User: Which surface of the head-tail adaptor protein does this 80-residue minibinder cover?
Target: MNAGLMDELVTVQQFTTTTDSNTGEKLQSWTTYSTPWARIQESESGSESVDSDRREAKQTVTFSLRYDSGITTKMRILWESKYYNIINIADLERRMYLRLQTELVQ
Starting binder: SEEEEEEEEEEYYDKLKEELAEALHKAKTSKELKKLYKKVSKYIKKVGNKHKRFLRLLQKLLKHVKEKLKKVEKEEKAAQ

Modelled complex:
């Protein structure tokens, strides 16, 4: 992985729950965890001569970032006003980079 | 050597883009974001056409600074 190929800025979000000390209410929101540079590789639609009629409805995107041990599959990516669920995380080159496999929400 | 100078320049720009992205992440107020906007704008002018790839990265960063600034200004107005 060449760090110079990380030319898109993305937002990594985490789901945060807080409790109102007065009422005990659980307050939940997506908050920004980080805003890293990423290399973005969109799926090659039809690349394996896909015979599944549902593959066109799915969009998967791979985001490659600098290593960050705090990123989990419970987080999501915001990029170009779209949200991507993190499906799988692999570290590359002995903790130099992360590869995030994601699926477009909606 | 020329190769060593080119590697040092590329490392400098890689570090700078990471520092500017971290500054964007940490900025919480419209004042901080306006200052960052001016800083990134100065780098864009300084780099010009000398380093086209880095210029494009700075332009992407500036767009994100503007977007966050609009969001933060709206939040600050709503809180008053």
């Amino acid at each position: 992985m060449n760090a110079g190929l990380m030319d898109e800025l993305v937002t990594v979000q985490q789901f945060t729950t807080t409790t109102d000390s007065n009422t005990g209410e659980k307050l939940q929101s997506w908050t920004t965890y980080s805003t890293p540079w990423a290399r973005i590789q969109e799926s090659e639609s039809g690349s394996e001569s896909v015979d599944s009629d549902r593959r066109e409805a799915k969009q998967t995107v791979t985001f490659s970032l600098r290593y960050d041990s705090g990123i989990t599959t419970k987080m999501r990516i915001l990029w170009e006003s779209k949200y991507y669920n993190i499906i799988n995380i692999a570290d590359l080159e002995r903790r130099m980079y992360l590869r995030l496999q994601t699926e477009l929400v909606q | 050597s020329e190769e060593e100078e080119e590697e040092e320049e590329e490392e400098y720009y890689d570090k700078l883009k990471e520092e500017l992205a971290e500054a964007l992440h940490k900025a919480k107020t419209s004042k901080e974001l306006k200052k960052l906007y001016k800083k990134v704008s100065k780098y864009i002018k300084k780099v010009g056409n000398k380093h086209k790839r880095f210029l494009r990265l700075l332009q992407k960063l500036l767009k994100h600074v503007k977007e966050k600034l609009k969001k933060v200004e709206k939040e600050e107005k709503a809180a008053q």

Advisor: It covers a patch built from two stretches of the target, A3 to L9 and Y33 to W37, with R66 alongside. Helices 1 and 3 of the binder do the touching. W37 is the greasy centre, with the binder's K17, A21, L57 and L61 resting against it. Charge sits around it: the binder's K60 pairs with the target's E8, and the binder's E18 with the target's R66. The binder's R53 reaches G4, H25 sits by S34 and T35, and H64 lies against L9. All of this is computed, not measured: a model generated the interfaces, and the effects on binding were predicted by scoring them.

User: Start with four changes made together: E18Q, A21Y and L24D in helix 1, and K60R in helix 3. How would you rate them as a modification to the binder's binding?

Advisor: Harmful, most likely, and by a large margin, so the starting design stays the working design. Before the step, E18 pairs with the target's R66, A21 fits against W37, L24 only grazes L9, and K60 bridges to E8. Afterwards the model finds no placement it trusts. E18Q gives up a negative charge facing R66, and A21Y puts a bulky ring where a small residue sat. Either could hurt, but the step can't say which change matters.

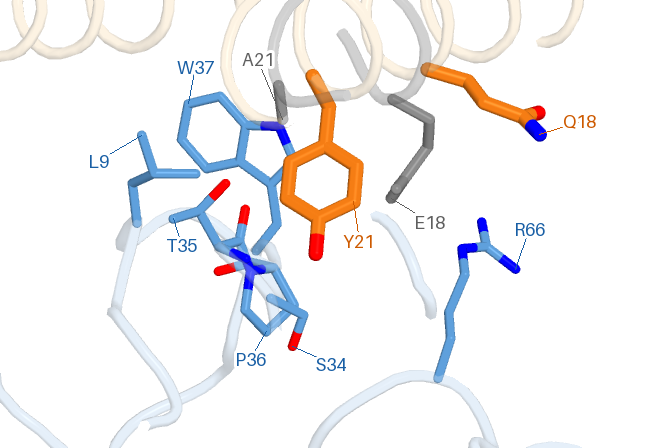
E18Q and A21Y in close-up, laid onto the earlier design's pose, with the old side chains gray, the new ones orange and the target's L9, S34, T35, P36, W37 and R66 blue. Only one of the repeated predictions is pictured each time, with dashes for its possible hydrogen bonds; the text goes by what most predictions agree on, which may be fewer bonds.

User: Next is L57N alone, in helix 3. Would that variant bind the target weaker than the working design, or stronger?

Advisor: Stronger, most likely, so L57N is carried forward. L57 lies against the target's D7 and W37. N57 keeps only the W37 contact, yet the binder's K17 and R53 now both form salt bridges with D7. My inference is that a smaller, polar side chain leaves D7 freer to pair with those positive charges.

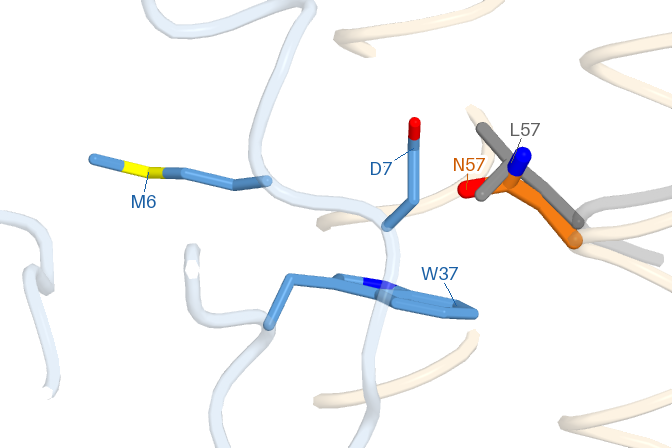
L57N in close-up, with the target's M6, D7 and W37.

User: Now Y37K, in helix 2. What is the binding consequence for the target?

Advisor: Binding is expected to be unaltered, and the working design stays as it is. Neither Y37 nor K37 has a steady contact with the target, which probably explains why the swap matters so little.

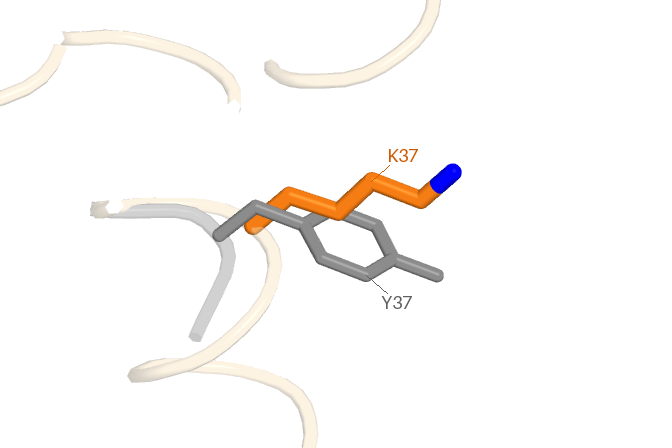
Y37K in close-up, with no target residue near enough to be drawn.

User: Would K60R, in helix 3, tighten or loosen the grip on the target?

Advisor: Loosen it, by prediction, so K60 stays. The listed contacts don't explain why. Lysine and arginine both hydrogen-bond to the backbone of the target's D7 and both form a salt bridge with E8. Arginine is the bulkier of the two, but nothing in the contacts shows that its size is the problem.

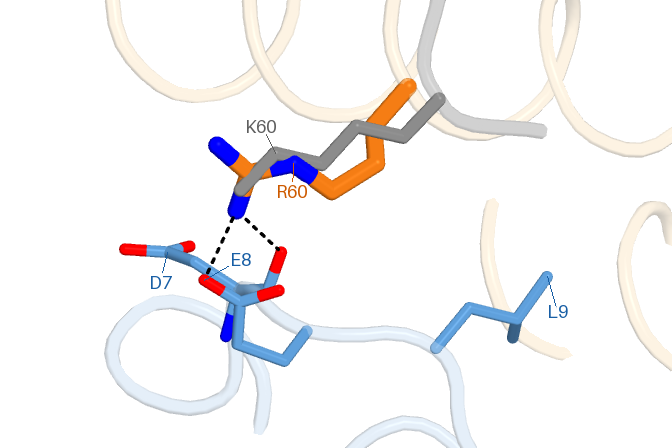
K60R in close-up, with the target's D7, E8 and L9.

User: Take four at once: E18D and L24M in helix 1, N57V and H64I in helix 3. Do they make this binder a better binder?

Advisor: No, a much worse one, according to the prediction, and none of the four is kept. E18's bridge to the target's R66, N57's contact with W37 and H64's contact with L9 can no longer be relied on, because the modelled complex loses its definition. E18D keeps the charge on a shorter side chain, while N57V and H64I swap polar groups for greasy ones. The blame can't be divided among them.

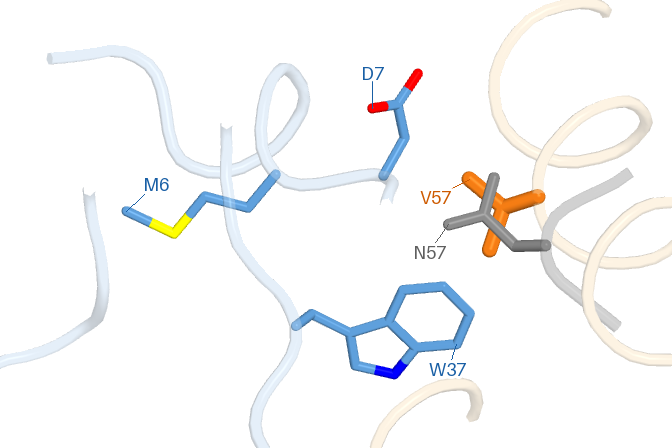
N57V in close-up, with the target's M6, D7 and W37.

User: Is K60D, in helix 3, something I'd regret ordering, binding-wise?

Advisor: Probably; binding is predicted to get worse, and K60 remains. The lysine hydrogen-bonds to the backbone of the target's D7 and bridges to E8. D60 instead puts a negative charge close to E8, so repulsion is the likely reason.

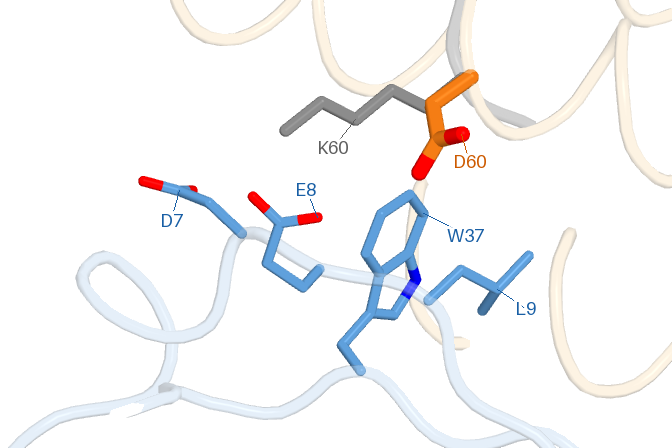
K60D in close-up, with the target's D7, E8, L9 and W37.

User: How would you rate D14S and E18R in helix 1, with N57Q and K60N in helix 3, as a joint modification?

Advisor: Harmful, most likely, and strongly so; the working design is unchanged. D14 only brushes the target's G4, but E18 pairs with R66, N57 rests on W37 and K60 bridges to E8. With all four replaced, the model can't place the binder reliably. E18R sets positive against positive at R66, and K60N drops the charge that answers E8. Both are plausible causes, and neither is isolated.

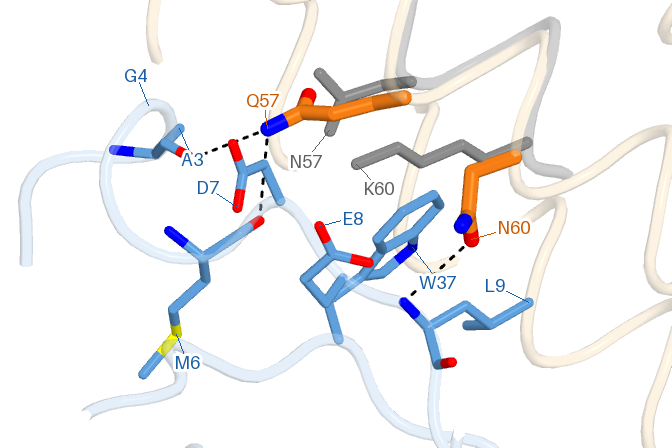
N57Q and K60N in close-up, with the target's A3, G4, M6, D7, E8, L9 and W37.

User: Another group: I44M in helix 2, H51N in the loop after it, and N57I and K77A in helix 3. Weaker than the working design, or stronger?

Advisor: Weaker, most likely, so N57 and the other three stay. Positions 44, 51 and 77 have no steady target contact before or after. I57 packs against the target's D7 as well as W37, and the salt bridges from the binder's K17 and R53 to D7 disappear. D14 gains a bridge to R66 and K60 now packs on E8, apparently without making up the loss. This looks like L57N in reverse, which suggests that a greasy residue here interferes with D7's pairing, though four changes came together.

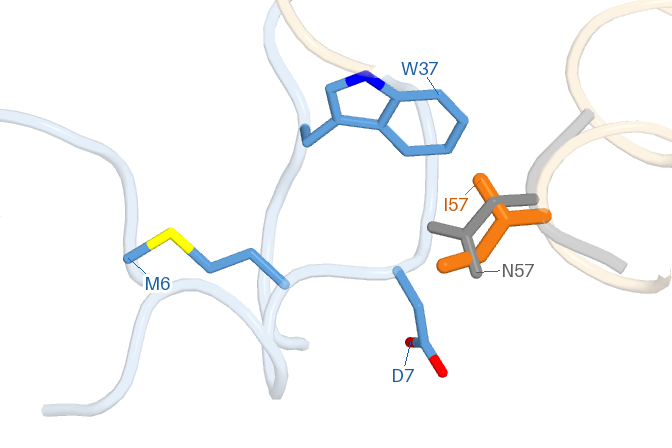
N57I in close-up, with the target's M6, D7 and W37.

User: And D14L with E18D in helix 1, plus N57A and L61R in helix 3? Summarise the consequence for binding.

Advisor: Much reduced binding, by prediction, and nothing is carried forward. L61 and N57 both sit against the target's W37, E18 pairs with R66, and D14 barely reaches G4. None of these contacts survives in a trustworthy model. L61R places a charge where a greasy side chain met an aromatic ring, a poor exchange on general grounds, but the other three changes may contribute.

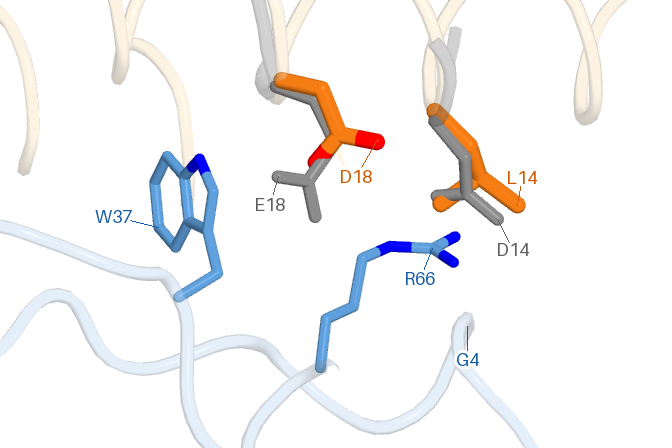
D14L and E18D in close-up, laid onto the earlier design's pose, with the target's G4, W37 and R66.

User: Would E18W alone, in helix 1, tighten or loosen the grip?

Advisor: Neither, likely; the two come out about equal, and E18 is kept. The glutamate's salt bridge with the target's R66 goes, and the tryptophan lies across M6, P36, W37 and R66 instead. Elsewhere, the binder's H64 gains a hydrogen bond to the backbone of L9, while R53 loses its bond to the backbone of G4. Broad aromatic contact seems to stand in for the lost charge pair.

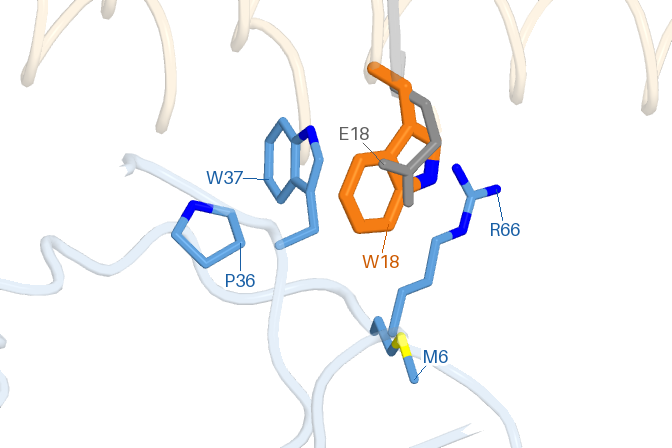
E18W in close-up, with the target's M6, P36, W37 and R66.

User: Same position, E18K. Does that make it a better binder?

Advisor: No, a worse one, most likely, so E18 stays again. The bridge to the target's R66 is gone, and K18 makes only slight contact with W37. A positive side chain facing a positive R66 is the probable trouble. Unlike tryptophan, lysine brings no large surface in compensation.

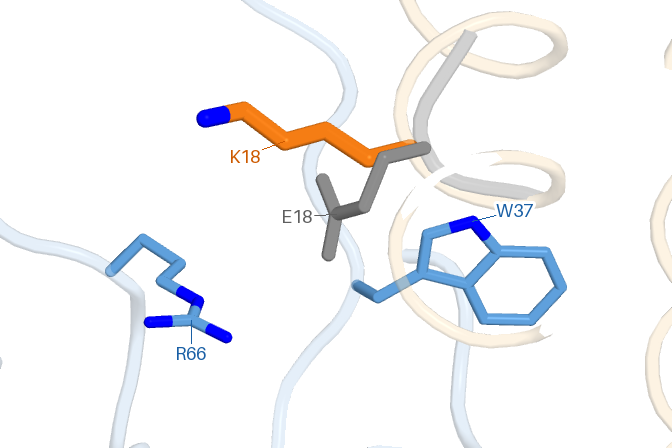
E18K in close-up, with the target's W37 and R66.

User: Would I regret ordering D14P, K17G and E18I in helix 1 together with H64V in helix 3, binding-wise?

Advisor: Probably; binding is predicted to get much worse, and all four are dropped. K17 is a busy residue: its side chain hydrogen-bonds to the backbone of the target's M6 and bridges to D7, its own backbone bonds to W37, and it packs on W37 too. K17G removes that whole side chain, and E18I removes the charge facing R66. No dependable pose remains, and the changes can't be ranked against one another.

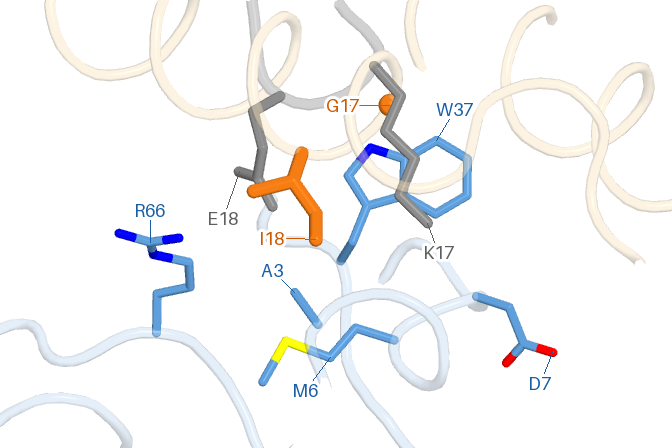
K17G and E18I in close-up, with the target's A3, M6, D7, W37 and R66.

User: Rate A21G, a single change in helix 1.

Advisor: Harmful, most likely, and heavily so for such a small edit, so A21 stays. The alanine packs on the target's W37, and its backbone hydrogen-bonds to T35. G21 hardly meets either residue. Glycine has no side chain to set against W37, which probably accounts for part of the loss.

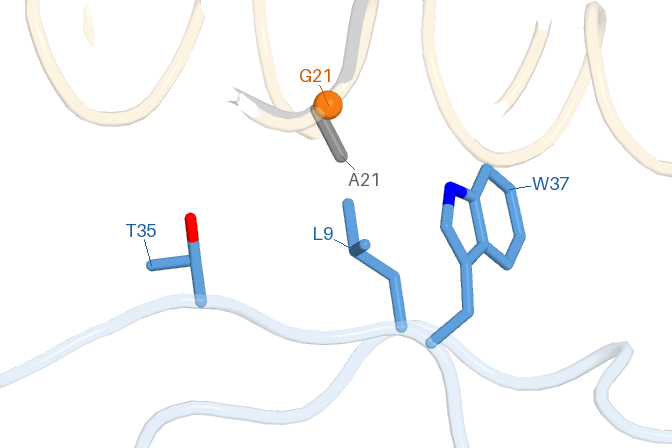
A21G in close-up, with the target's L9, T35 and W37.

User: Now K17H in helix 1 with N57K, K60R and L61F in helix 3. Weaker or stronger?

Advisor: Much weaker, most likely, and the working design holds. K17, N57 and L61 all rest on the target's W37, and K17 and K60 pair with D7 and E8. The model loses confidence in the whole arrangement. K17H probably weakens the pairing with D7, since histidine is mostly uncharged at neutral pH. K60R already looks unfavorable alone, but the size of this drop belongs to the group.

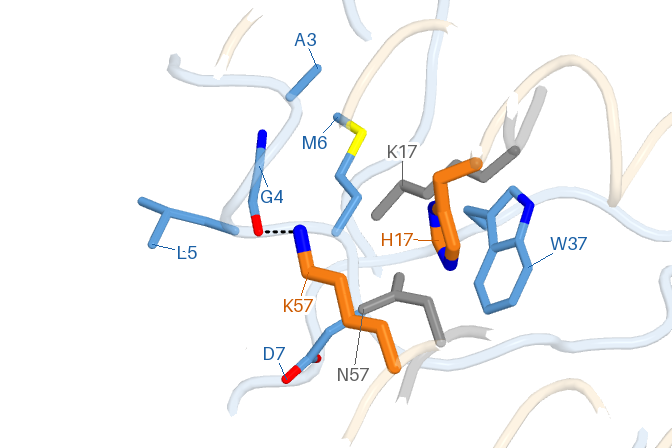
K17H and N57K in close-up, with the target's A3, G4, L5, M6, D7 and W37.

User: What does R53F, in helix 3, do to binding?

Advisor: Sharply reduced binding is the prediction, so R53 is retained. The arginine bonds to the backbone of the target's G4, packs on G4 and D7, and bridges to D7. F53 merely grazes G4, and the binder's K17 loses its own bridge to D7 as well. Phenylalanine has no charge to offer D7, which is the likeliest reason.

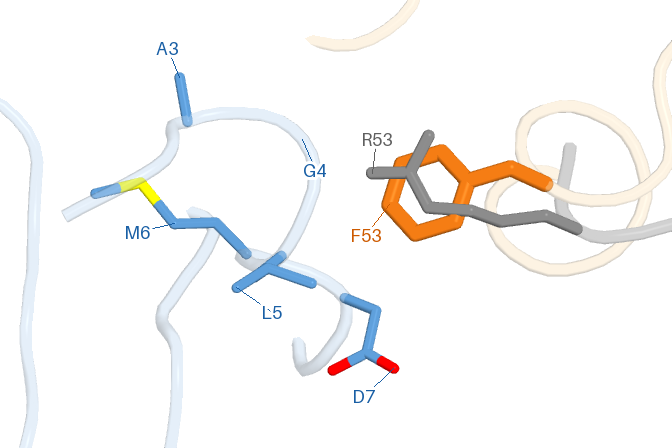
R53F in close-up, with the target's A3, G4, L5, M6 and D7.

User: K17F and E18D in helix 1, N57H and K60N in helix 3: tighten or loosen?

Advisor: Loosen it, and by a lot, on the model's account; none is adopted. K17F and K60N each remove a positive charge from beside the target's acidic D7 and E8, which probably hurts. E18's pairing with R66 and N57's contact with W37 also drop out of any reliable picture, so the fault stays shared.

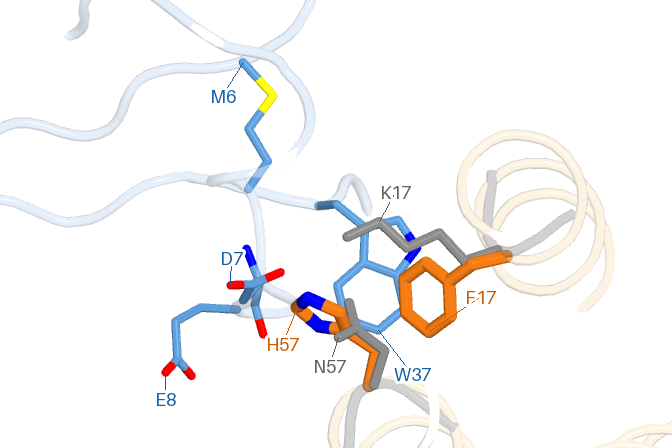
K17F and N57H in close-up, laid onto the earlier design's pose, with the target's M6, D7, E8 and W37.

User: Next, E11R and H25G in helix 1, E32Q in helix 2 and K68F in helix 3. Does this set make a better binder?

Advisor: Yes, it does, by prediction, and all four join the working design. H25 bonds to the backbone of the target's Y33 and packs on S34. G25 gives that up, but its own backbone now bonds to T35. F68 packs on T35, where K68 touched nothing, and the binder's L24 joins it there. R53 also gains a bond to the backbone of A3. Positions 11 and 32 have no steady contact before or after. The new greasy contact around T35 may be what helps, but the four changes aren't separated.

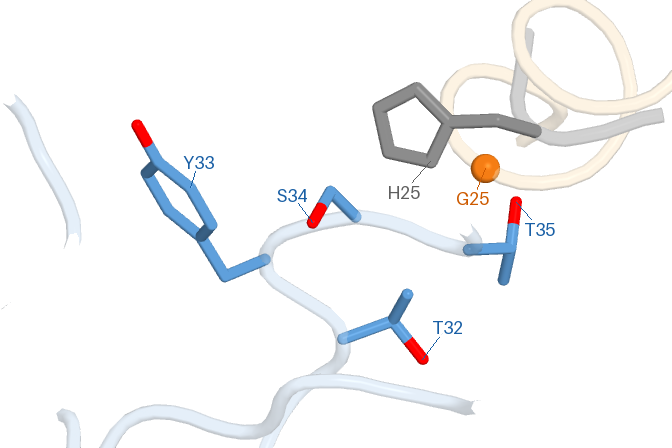
H25G in close-up, with the target's T32, Y33, S34 and T35.

User: From there, D14Q in helix 1 with N57H, K60P and L61Y in helix 3. Something I'd regret ordering?

Advisor: Probably; binding is expected to get far worse, and the working design keeps its residues. D14 now packs on the target's A3, N57 and L61 on W37, and K60 still bridges to E8. After the step no placement is convincing. K60P loses the positive charge beside E8, and L61Y puts a larger, more polar side chain at W37. Either may matter, and the step doesn't separate them.

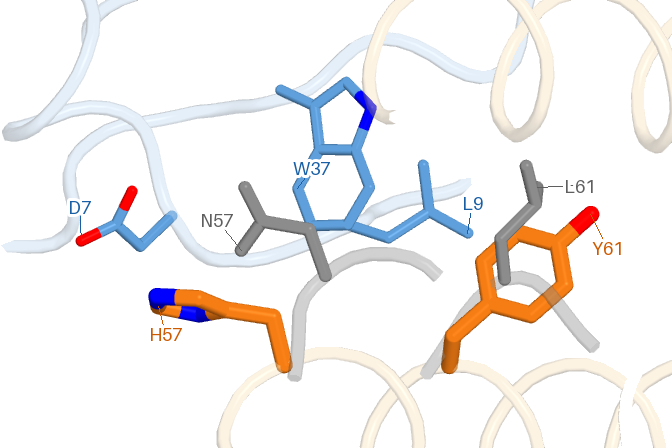
N57H and L61Y in close-up, with the target's D7, L9 and W37.

User: Rate L24T alone, in helix 1.

Advisor: Harmful, most likely, and severely, so L24 stays. In the working design the leucine packs on the target's T35. With threonine there, the model no longer settles on a pose. Threonine is smaller and more polar, so lost greasy contact is a reasonable guess, though one contact hardly seems enough to explain so large a drop.

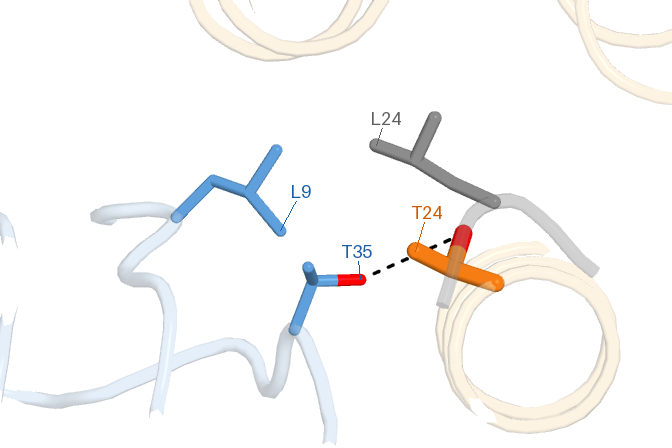
L24T in close-up, with the target's L9 and T35.

User: Which design stands as the overall best, and what is its sequence?

Advisor: The one carrying L57N plus E11R, H25G, E32Q and K68F. It is predicted to bind far more strongly than the starting design, though whether it really binds is unknown.
Final binder: SEEEEEEEEERYYDKLKEELAEALGKAKTSKQLKKLYKKVSKYIKKVGNKHKRFLRNLQKLLKHVKEFLKKVEKEEKAAQ

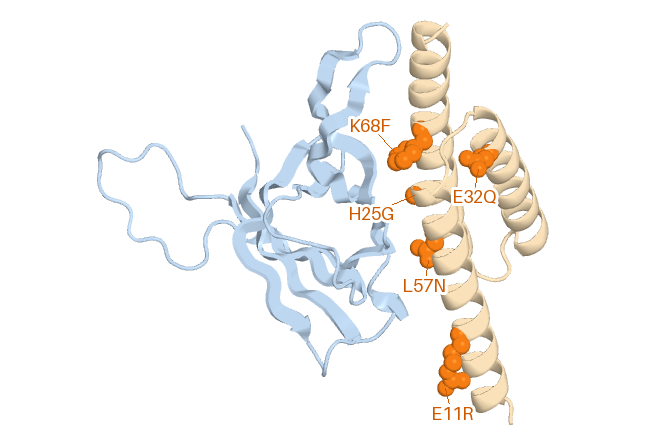
The whole final complex, with the target pale blue, the binder pale orange and the side chains that differ from the start shown as orange spheres.

User: So what does this target want from a binder?

Advisor: The predictions favor positive charge against D7 and E8. Keep arginine at 53, since phenylalanine alone costs a great deal, and lysine at 60, where even arginine scores worse and aspartate brings repulsion. Lysine at 17 looks valuable for the same reason, but it was only ever replaced alongside other residues.

Around W37, they favor a close, modest fit. Alanine at 21 matters, because glycine alone is badly worse; tyrosine failed there only as part of a group. Asparagine at 57 is preferred to leucine, seemingly because it leaves D7 free to pair, while its other replacements came in groups. Leucine at 61 looks right, though it too was tested only in company.

Near T35, keep leucine at 24, where threonine alone is very costly. Glycine at 25 and phenylalanine at 68 arrived together with two other changes, so their separate worth is open. Opposite R66, avoid lysine at 18; glutamate and tryptophan come out about equal. Histidine at 64 touches L9, but its own importance is unsettled.